Student: The target is an OmpR/PhoB-type domain-containing protein from Actinomycetota: MDVSPIASTAPLGTQELALLRALIGCSGRVVSRRELARLAGMTTLHERRCDSLLVSIRKTLGPDSIRTVRGRGWMLNVENLEQATVLAAA

The starting design is an 88-residue minibinder: PSAAELKELRNQQKAFLELLNVFLDDIADIKKAGDKKLAEEATNVAVKYSKEFIKLVKKGESLEDLFNDFKAAVDSIRDKLDAIEAAQ

Computed backbone of the complex, before any changes:
């Protein structure tokens, strides 16, 4: 059973898109929660909120697209930059 | 590769990704201007260069030529956007 790798149904909300753009700008590098908040233009980005926003992104890009690095932050894998670009441009 | 070479590669990757993000903003502006065809063209450019970025990063190769080519493509799209905006 194949799931389309590019979902055309649900565009990202404003906060999800801002987070994705921040991850794109740091693709291949681990980004801390504080740095993500700064890059995404968010005053406060609690870890639970970050996890929630990432659920939406991972739903489209796949479960392995964004790596959680315990104690450090999150990373958009370089191999997923193409799909991330499609999603961010939609 | 030496420490200096790795630092240079990382700087090139950062520069490329910054340009990509600026270009994603340009795509949003094109959509606001209502030119669906140009927005589609710009998206295809962003996707193409993201694919090439992945290839070169995986090989550990310089991005200098890729960046220059990408910037030229971005500038070409921006010229078209400027023309649309000037006509309004």
């Amino acid at each position: 059973m194949d799931v389309s790798p590019i979902a055309s149904t649900a565009p990202l909300g404003t906060q999800e898109l801002a987070l994705l753009r921040a991850l794109i700008g740091c693709s291949g590098r681990v980004v801390s929660r504080r740095e993500l908040a700064r890059l995404a233009g968010m005053t406060t980005l609690h870890e639970r909120r970050c996890d929630s926003l990432l659920v939406s992104i991972r739903k489209t890009l796949g479960p392995d697209s964004i790596r959680t690095v315990r104690g450090r932050g999150w990373m958009l894998n370089v191999e997923n930059l193409e799909q991330a670009t499609v999603l961010a441009a939609a | 590769p030496s420490a200096a070479e790795l630092k240079e590669l990382r700087n090139q990757q950062k520069a490329f990704l910054e340009l990509l993000n600026v270009f994603l903003d340009d795509i949003a502006d094109i959509k606001k201007a209502g030119d669906k065809k140009l927005a589609e063209e710009a998206t295809n450019v962003a996707v193409k260069y993201s694919k090439e970025f992945i290839k070169l990063v995986k090989k550990g190769e310089s991005l200098e030529d890729l960046f220059n080519d990408f910037k030229a493509a971005v500038d070409s799209i921006r010229d078209k956007l400027d023309a649309i905006e000037a006509a309004q």

Where do they meet?

Tutor: All structures and binding effects here are computed, not measured. The binder's first two helices cover two stretches of the target, Arg21 to Arg29 and Val78 to Ala90. The target's Ile24, Val78, Leu81, Ala88 and Ala89 offer nonpolar surface, while its Arg21, Glu82 and Thr85 offer charged or polar partners. Each design is compared with its parent, the best design so far.

Student: Is R10W with S50L deleterious to binding?

Tutor: Yes, it is predicted to be highly deleterious. In the parent, binder Arg10 on helix 1 lies against the like-charged target Arg29, and Ser50 on helix 2 touches target Leu81 and hydrogen-bonds to Thr85. The mutant has no reliable placement on the target. Leucine lacks the hydroxyl and may be too bulky here, but the tryptophan could also be responsible.

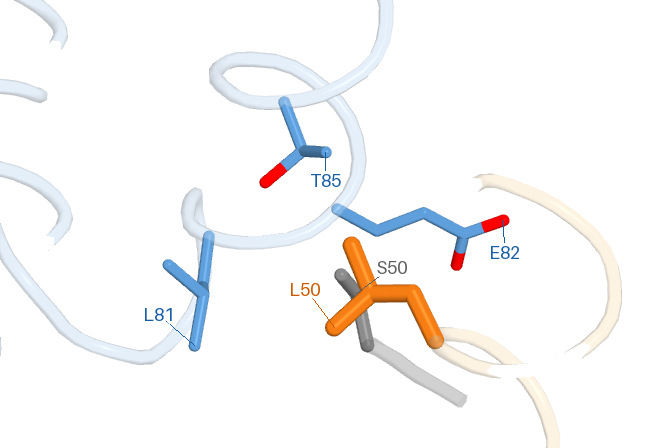
S50L beside target Leu81, Glu82 and Thr85, with the old side chain gray, the new one orange and target residues blue. These views use one predicted model apiece and draw its polar contacts as dashes; the text follows the consensus of the predictions, so the two can differ.

Student: With L24F and F53Y, would the complex be more or less stable?

Tutor: Much more stable, by prediction, so this becomes the parent. Binder Leu24, on helix 1, touches target Arg21, Ala88 and Ala89; phenylalanine keeps those and also reaches Ile24 and Thr85. On helix 2, Tyr53 keeps the old ring's contact with target Leu81 but loses Val78, and binder Leu20 leaves target Ile24. The larger Phe24 plausibly fills the space better, though the two mutations share the credit.

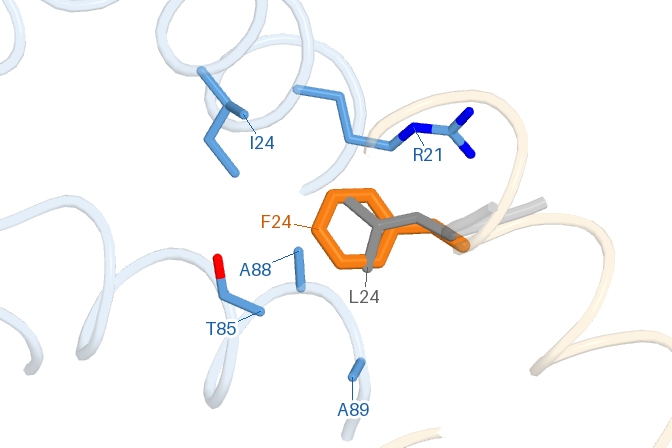
L24F among target Arg21, Ile24, Thr85, Ala88 and Ala89.

Student: Is F24L with E52K likely to hurt the interaction?

Tutor: Yes, predicted binding is weaker. Back at leucine, binder position 24 loses target Ile24 and Thr85, although binder Leu20 regains Ile24. Position 52, on helix 2, has no lasting target contact with either side chain. The lost ring may matter, but so may the charge reversal.

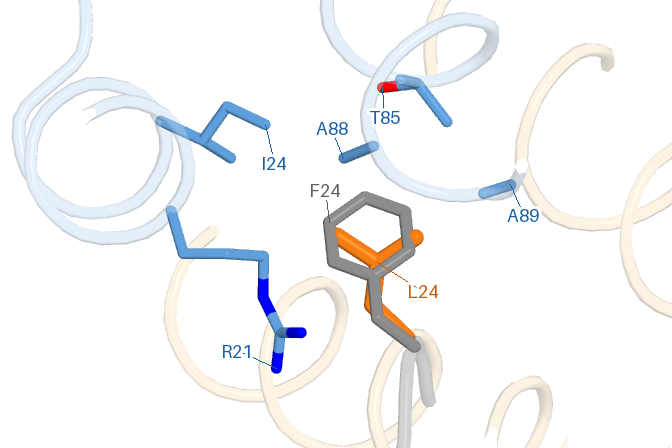
F24L among target Arg21, Ile24, Thr85, Ala88 and Ala89.

Student: Is L20Q with F24W worth making?

Tutor: Probably not; binding is predicted to fall sharply. The parent's Leu20, on helix 1, rests against target Leu81, a turn away from binder Phe24. No dependable complex emerges for the mutant. Glutamine may be too polar for that surface, or tryptophan too large for the space phenylalanine fills.

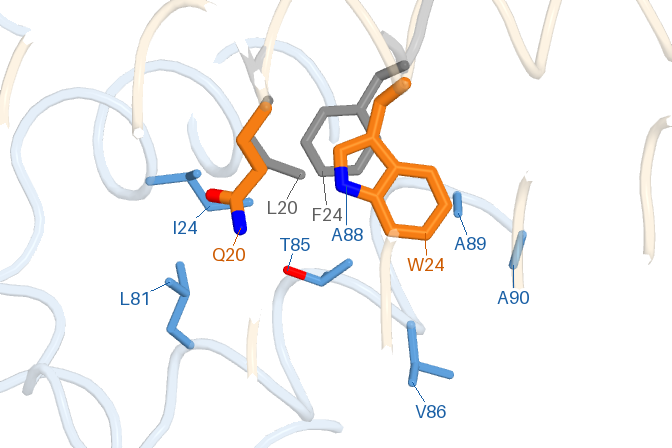
F24W and L20Q laid onto the parent's pose, with target Ile24, Leu81, Thr85, Ala88 and Ala89.

Student: Are D25T and K31L deleterious together?

Tutor: Yes, severely so in the prediction. On helix 1, the parent's Asp25 forms a salt bridge with target Arg21, and its Lys31 hydrogen-bonds to the backbone of target Ala89 and Ala90. The mutant sits differently, with Thr25 against target Arg48 and Leu31 without a steady partner. Those polar links may help orient the helix.

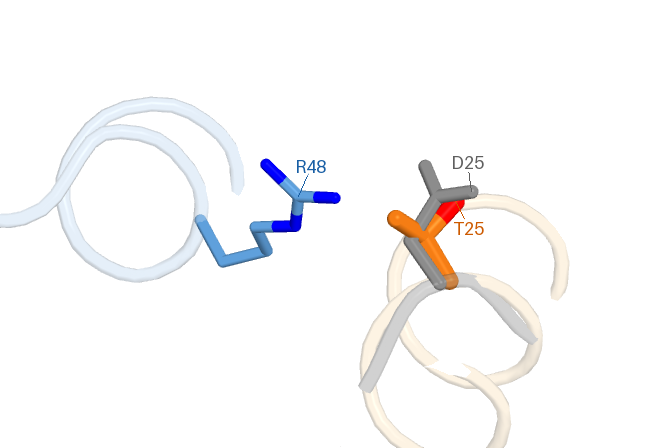
D25T near target Arg48, with the old binder laid onto the new pose.

Student: Would S50F with K51G make the complex more or less stable?

Tutor: Far less stable, as modelled. The parent's Ser50 meets target Leu81 and Thr85, and its Lys51 lies along target Glu82. The mutant cannot be placed with confidence. A ring may crowd position 50, while glycine removes a contacting side chain and tends to weaken helices.

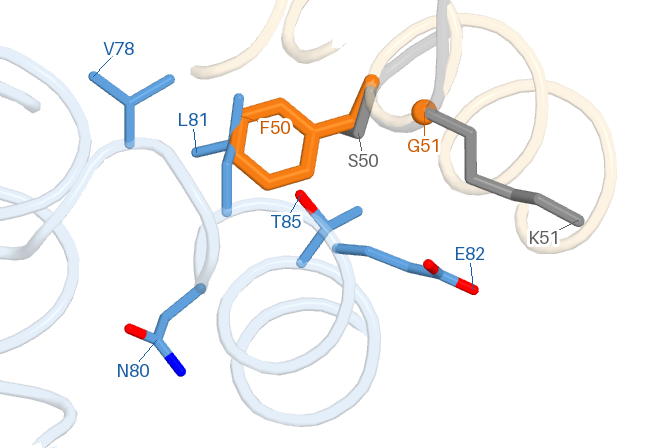
S50F and K51G laid onto the parent's pose, with target Val78, Leu81, Glu82 and Thr85.

Student: Would L20F with K51R hurt the interaction?

Tutor: Yes, a large loss is expected. In the parent, Leu20 touches target Leu81 and Lys51 touches target Glu82. The mutations preserve nonpolar character and positive charge, yet no trustworthy bound arrangement results. Extra bulk is a possible cause, but there are no new contacts to confirm it.

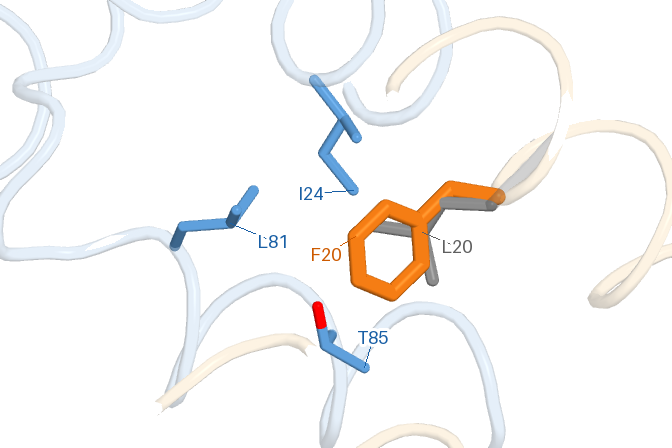
L20F laid onto the parent's pose, with target Ile24, Leu81 and Thr85.

Student: What about N21G with I54V? Worth it?

Tutor: Probably not; predicted binding drops steeply. Binder Asn21, on helix 1, hydrogen-bonds with target Arg21, including its backbone, whereas glycine holds no steady contact. Binder Ile54, on helix 2, nestles against target Val78, Glu79, Leu81 and Glu82, which the shorter valine only grazes. Both helices appear to lose grip, despite a new contact between binder Val47 and target Val86.

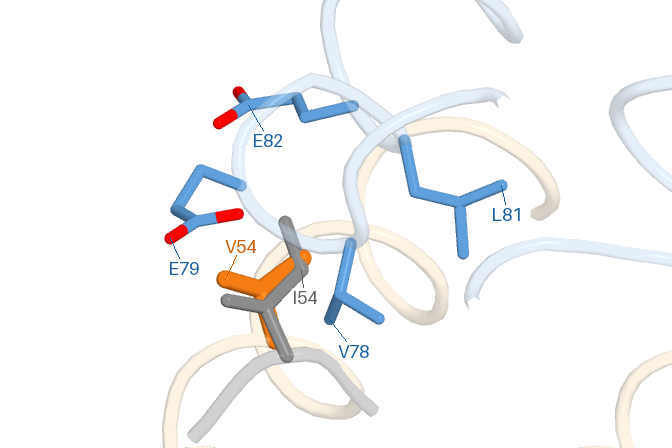
I54V beside target Val78, Glu79, Leu81 and Glu82.

Student: Is I54H with K58L deleterious?

Tutor: Yes, the computed loss is large. Of Ile54's target partners, histidine keeps only Val78, and it adds a hydrogen bond to target Ser27. Binder position 58 goes from brushing target Glu79 to brushing Gly28. A polar ring may fit this patch less well than isoleucine, though its effect is not isolated.

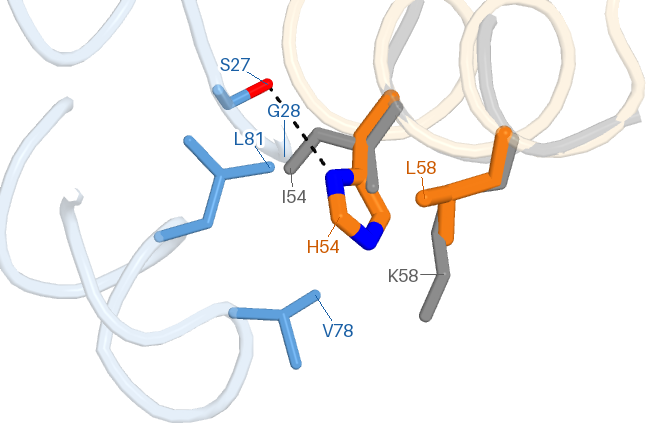
I54H and K58L near target Ser27, Gly28, Val78 and Leu81, with the old binder laid onto the new pose.

Student: With F24S and Y53Q, is the complex more or less stable?

Tutor: It is predicted to be much less stable. The parent's Phe24 spans both stretches of the target, and its Tyr53 leans on target Leu81. The mutant finds no convincing position. Trading both rings for smaller polar groups probably removes too much nonpolar surface.

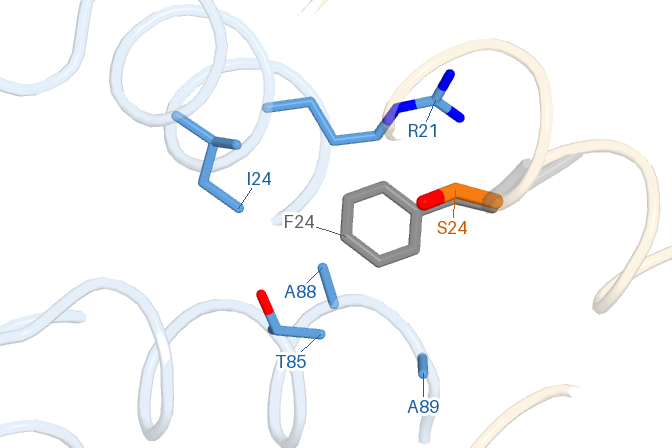
F24S laid onto the parent's pose, with target Arg21, Ile24, Thr85, Ala88 and Ala89.

Student: Is N21D with V57Q likely to hurt?

Tutor: Yes, badly, according to the prediction. Binder Asp21 keeps its backbone hydrogen bond to target Arg21 and gains a salt bridge, but loses asparagine's bond to the target backbone. On helix 2, Gln57 touches target Val78 as valine does, while binder Ile54 loses target Glu79. Unlike asparagine, aspartate's side chain cannot donate a hydrogen bond, which may matter, as may the added polarity beside Val78.

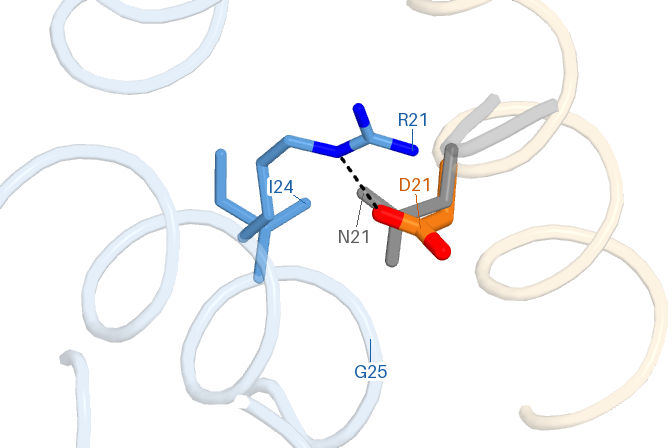
N21D beside target Arg21, Ile24 and Gly25.

Student: Is S50T with R78K worth making?

Tutor: Probably, yes. A gain in binding is predicted, and this becomes the parent. Binder Thr50 keeps serine's contact with target Leu81 and hydrogen bond to Thr85, and now also fits snugly against Thr85. Binder position 78, on helix 3, has no steady target contact before or after. The added methyl group is the likelier contributor, though that is an inference. Meanwhile, binder Leu17 loses target Ser27 and Leu81, and binder Leu20 also loses Leu81.

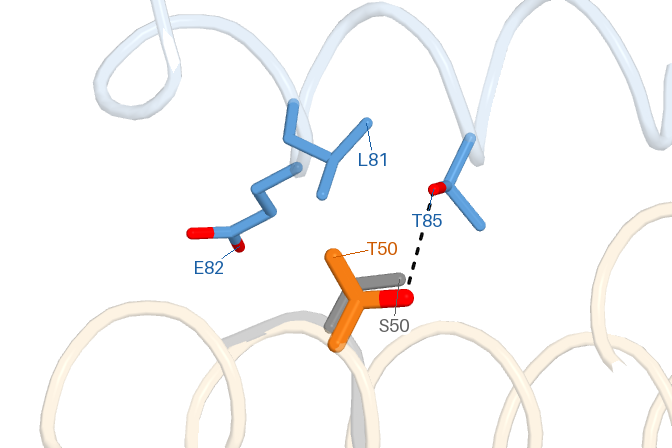
S50T beside target Leu81, Glu82 and Thr85.

Student: Is P1H with F24L deleterious?

Tutor: No, it is predicted to be about neutral. The binder's first residue has no steady target contact either way. Leu24 gives up target Ile24 and Thr85, and binder Thr50 loses its hydrogen bond. However, binder Leu17 regains target Ser27 and Leu81, and binder Leu20 reaches target Ile24. Neighbors may compensate for the missing ring in this parent.

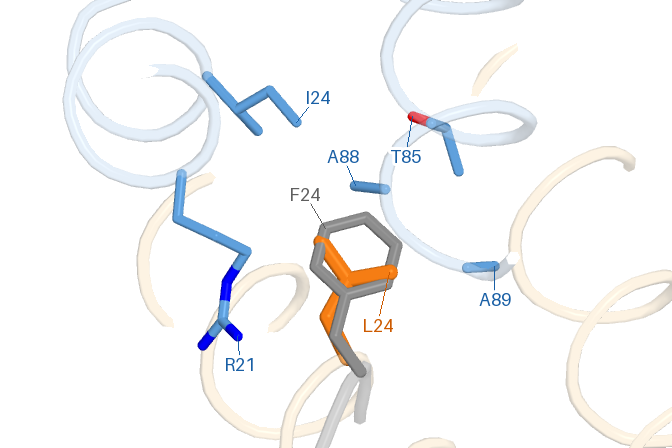
F24L with target Arg21, Ile24, Thr85, Ala88 and Ala89.

Student: Would N21Y with F24I leave the complex more or less stable?

Tutor: About equally stable, as modelled, so the parent stays. Binder Tyr21 loses asparagine's side-chain hydrogen bonds but keeps the backbone one to target Arg21. It lies across target Arg21, Ala22, Gly25 and Leu39, and hydrogen-bonds to Leu39's backbone. The binder's new Ile24 loses target Thr85 and Ala89, and its Thr50 loses the bond to Thr85. Tyrosine's broader reach may offset these losses.

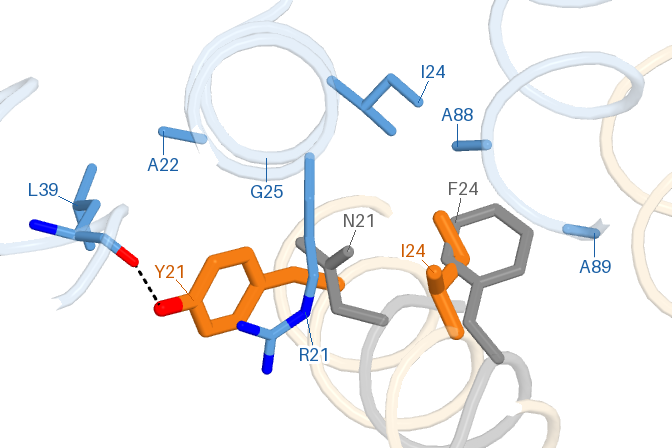
F24I and N21Y among target Arg21, Ala22, Ile24, Gly25, Leu39, Ala88 and Ala89.

Student: Will S2N with K51D hurt the interaction?

Tutor: No, predicted binding stays about the same, and the parent is kept. Binder position 2, in a loop, has no lasting target contact in either form. Binder Lys51 forms a salt bridge with target Glu82; aspartate still touches Glu82 but brings a like charge close. The contacts do not explain why this is tolerated.

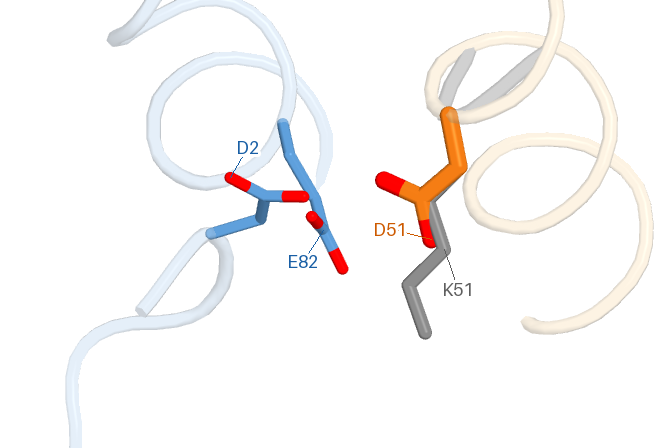
K51D with target Asp2 and Glu82.

Student: And E8A with F24L, is that worth it?

Tutor: Not for binding; little change is expected, and neither is carried forward. Binder position 8 has no steady target partner before or after. Leu24 again loses target Ile24 and Thr85, and binder Thr50 its hydrogen bond. In possible compensation, binder Leu17, Leu20 and Ile27 pick up target Ser27, Ile24 and Ala89, respectively.

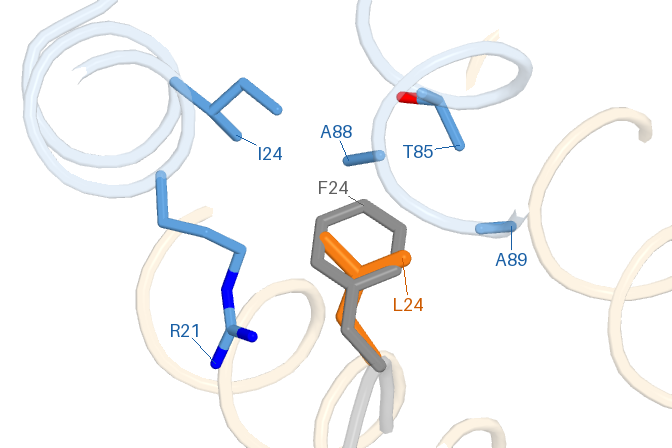
F24L beside target Arg21, Ile24, Thr85, Ala88 and Ala89.

Student: Is N21E with D25W deleterious?

Tutor: Yes, strongly so in the prediction. Binder Glu21 touches target Arg21 and Gly25 without asparagine's hydrogen bonds, and Trp25 only skims Arg21, where aspartate forms a salt bridge. Binder Val47 also shifts from target Glu82 to Val86. Leaving the target's arginine without either polar link is a plausible cause.

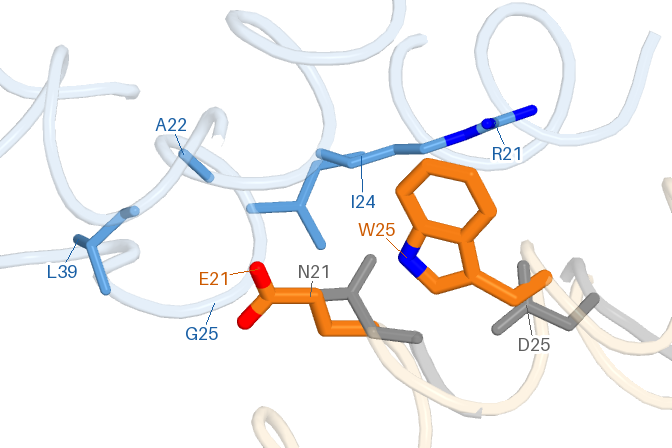
N21E and D25W near target Arg21, Ala22, Ile24, Gly25 and Leu39.

Student: Which design is best overall?

Tutor: The one carrying L24F, F53Y, S50T and R78K, which has a confidently modelled interface and is predicted to bind far better than the start: PSAAELKELRNQQKAFLELLNVFFDDIADIKKAGDKKLAEEATNVAVKYTKEYIKLVKKGESLEDLFNDFKAAVDSIKDKLDAIEAAQ

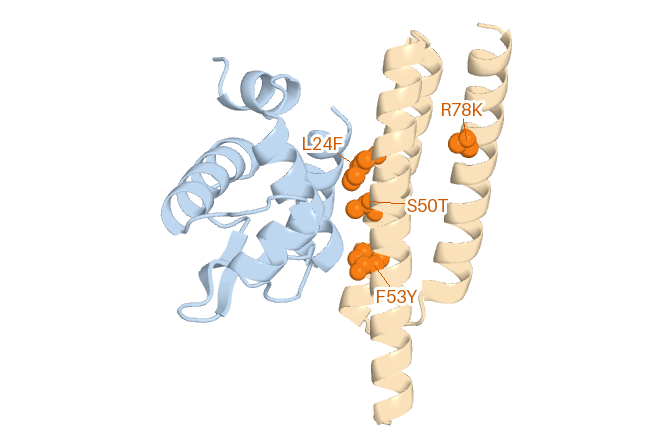
The final complex, with the target pale blue, the binder pale orange and side chains that differ from the start as orange spheres.

Student: So what does this target want from a binder?

Tutor: Because the mutations come in pairs, single-position preferences are inferences. On helix 1, the predictions favor a nonpolar residue at position 24, between target Arg21 and Ala88. Phenylalanine reaches the most partners, though designs with leucine or isoleucine fare about as well once Thr50 is present. They also favor polar partners for target Arg21: Asp25 for a salt bridge and Asn21 for hydrogen bonds, with tyrosine a possible alternative at 21. Binder Lys31 ties down the backbone at the target's end.

On helix 2, they favor a small hydroxyl-bearing residue at 50, preferably threonine, against target Leu81 and Thr85, an aromatic ring at 53 beside Leu81, and isoleucine at 54 across target Val78, Leu81 and Glu82. The charge at binder position 51 appears dispensable.

The predictions disfavor designs that put leucine or phenylalanine at 50, replace Leu20 or Ile54, swap both rings for smaller polar residues, or strip away the polar links to target Arg21. A new salt bridge or hydrogen bond does not by itself ensure better predicted binding.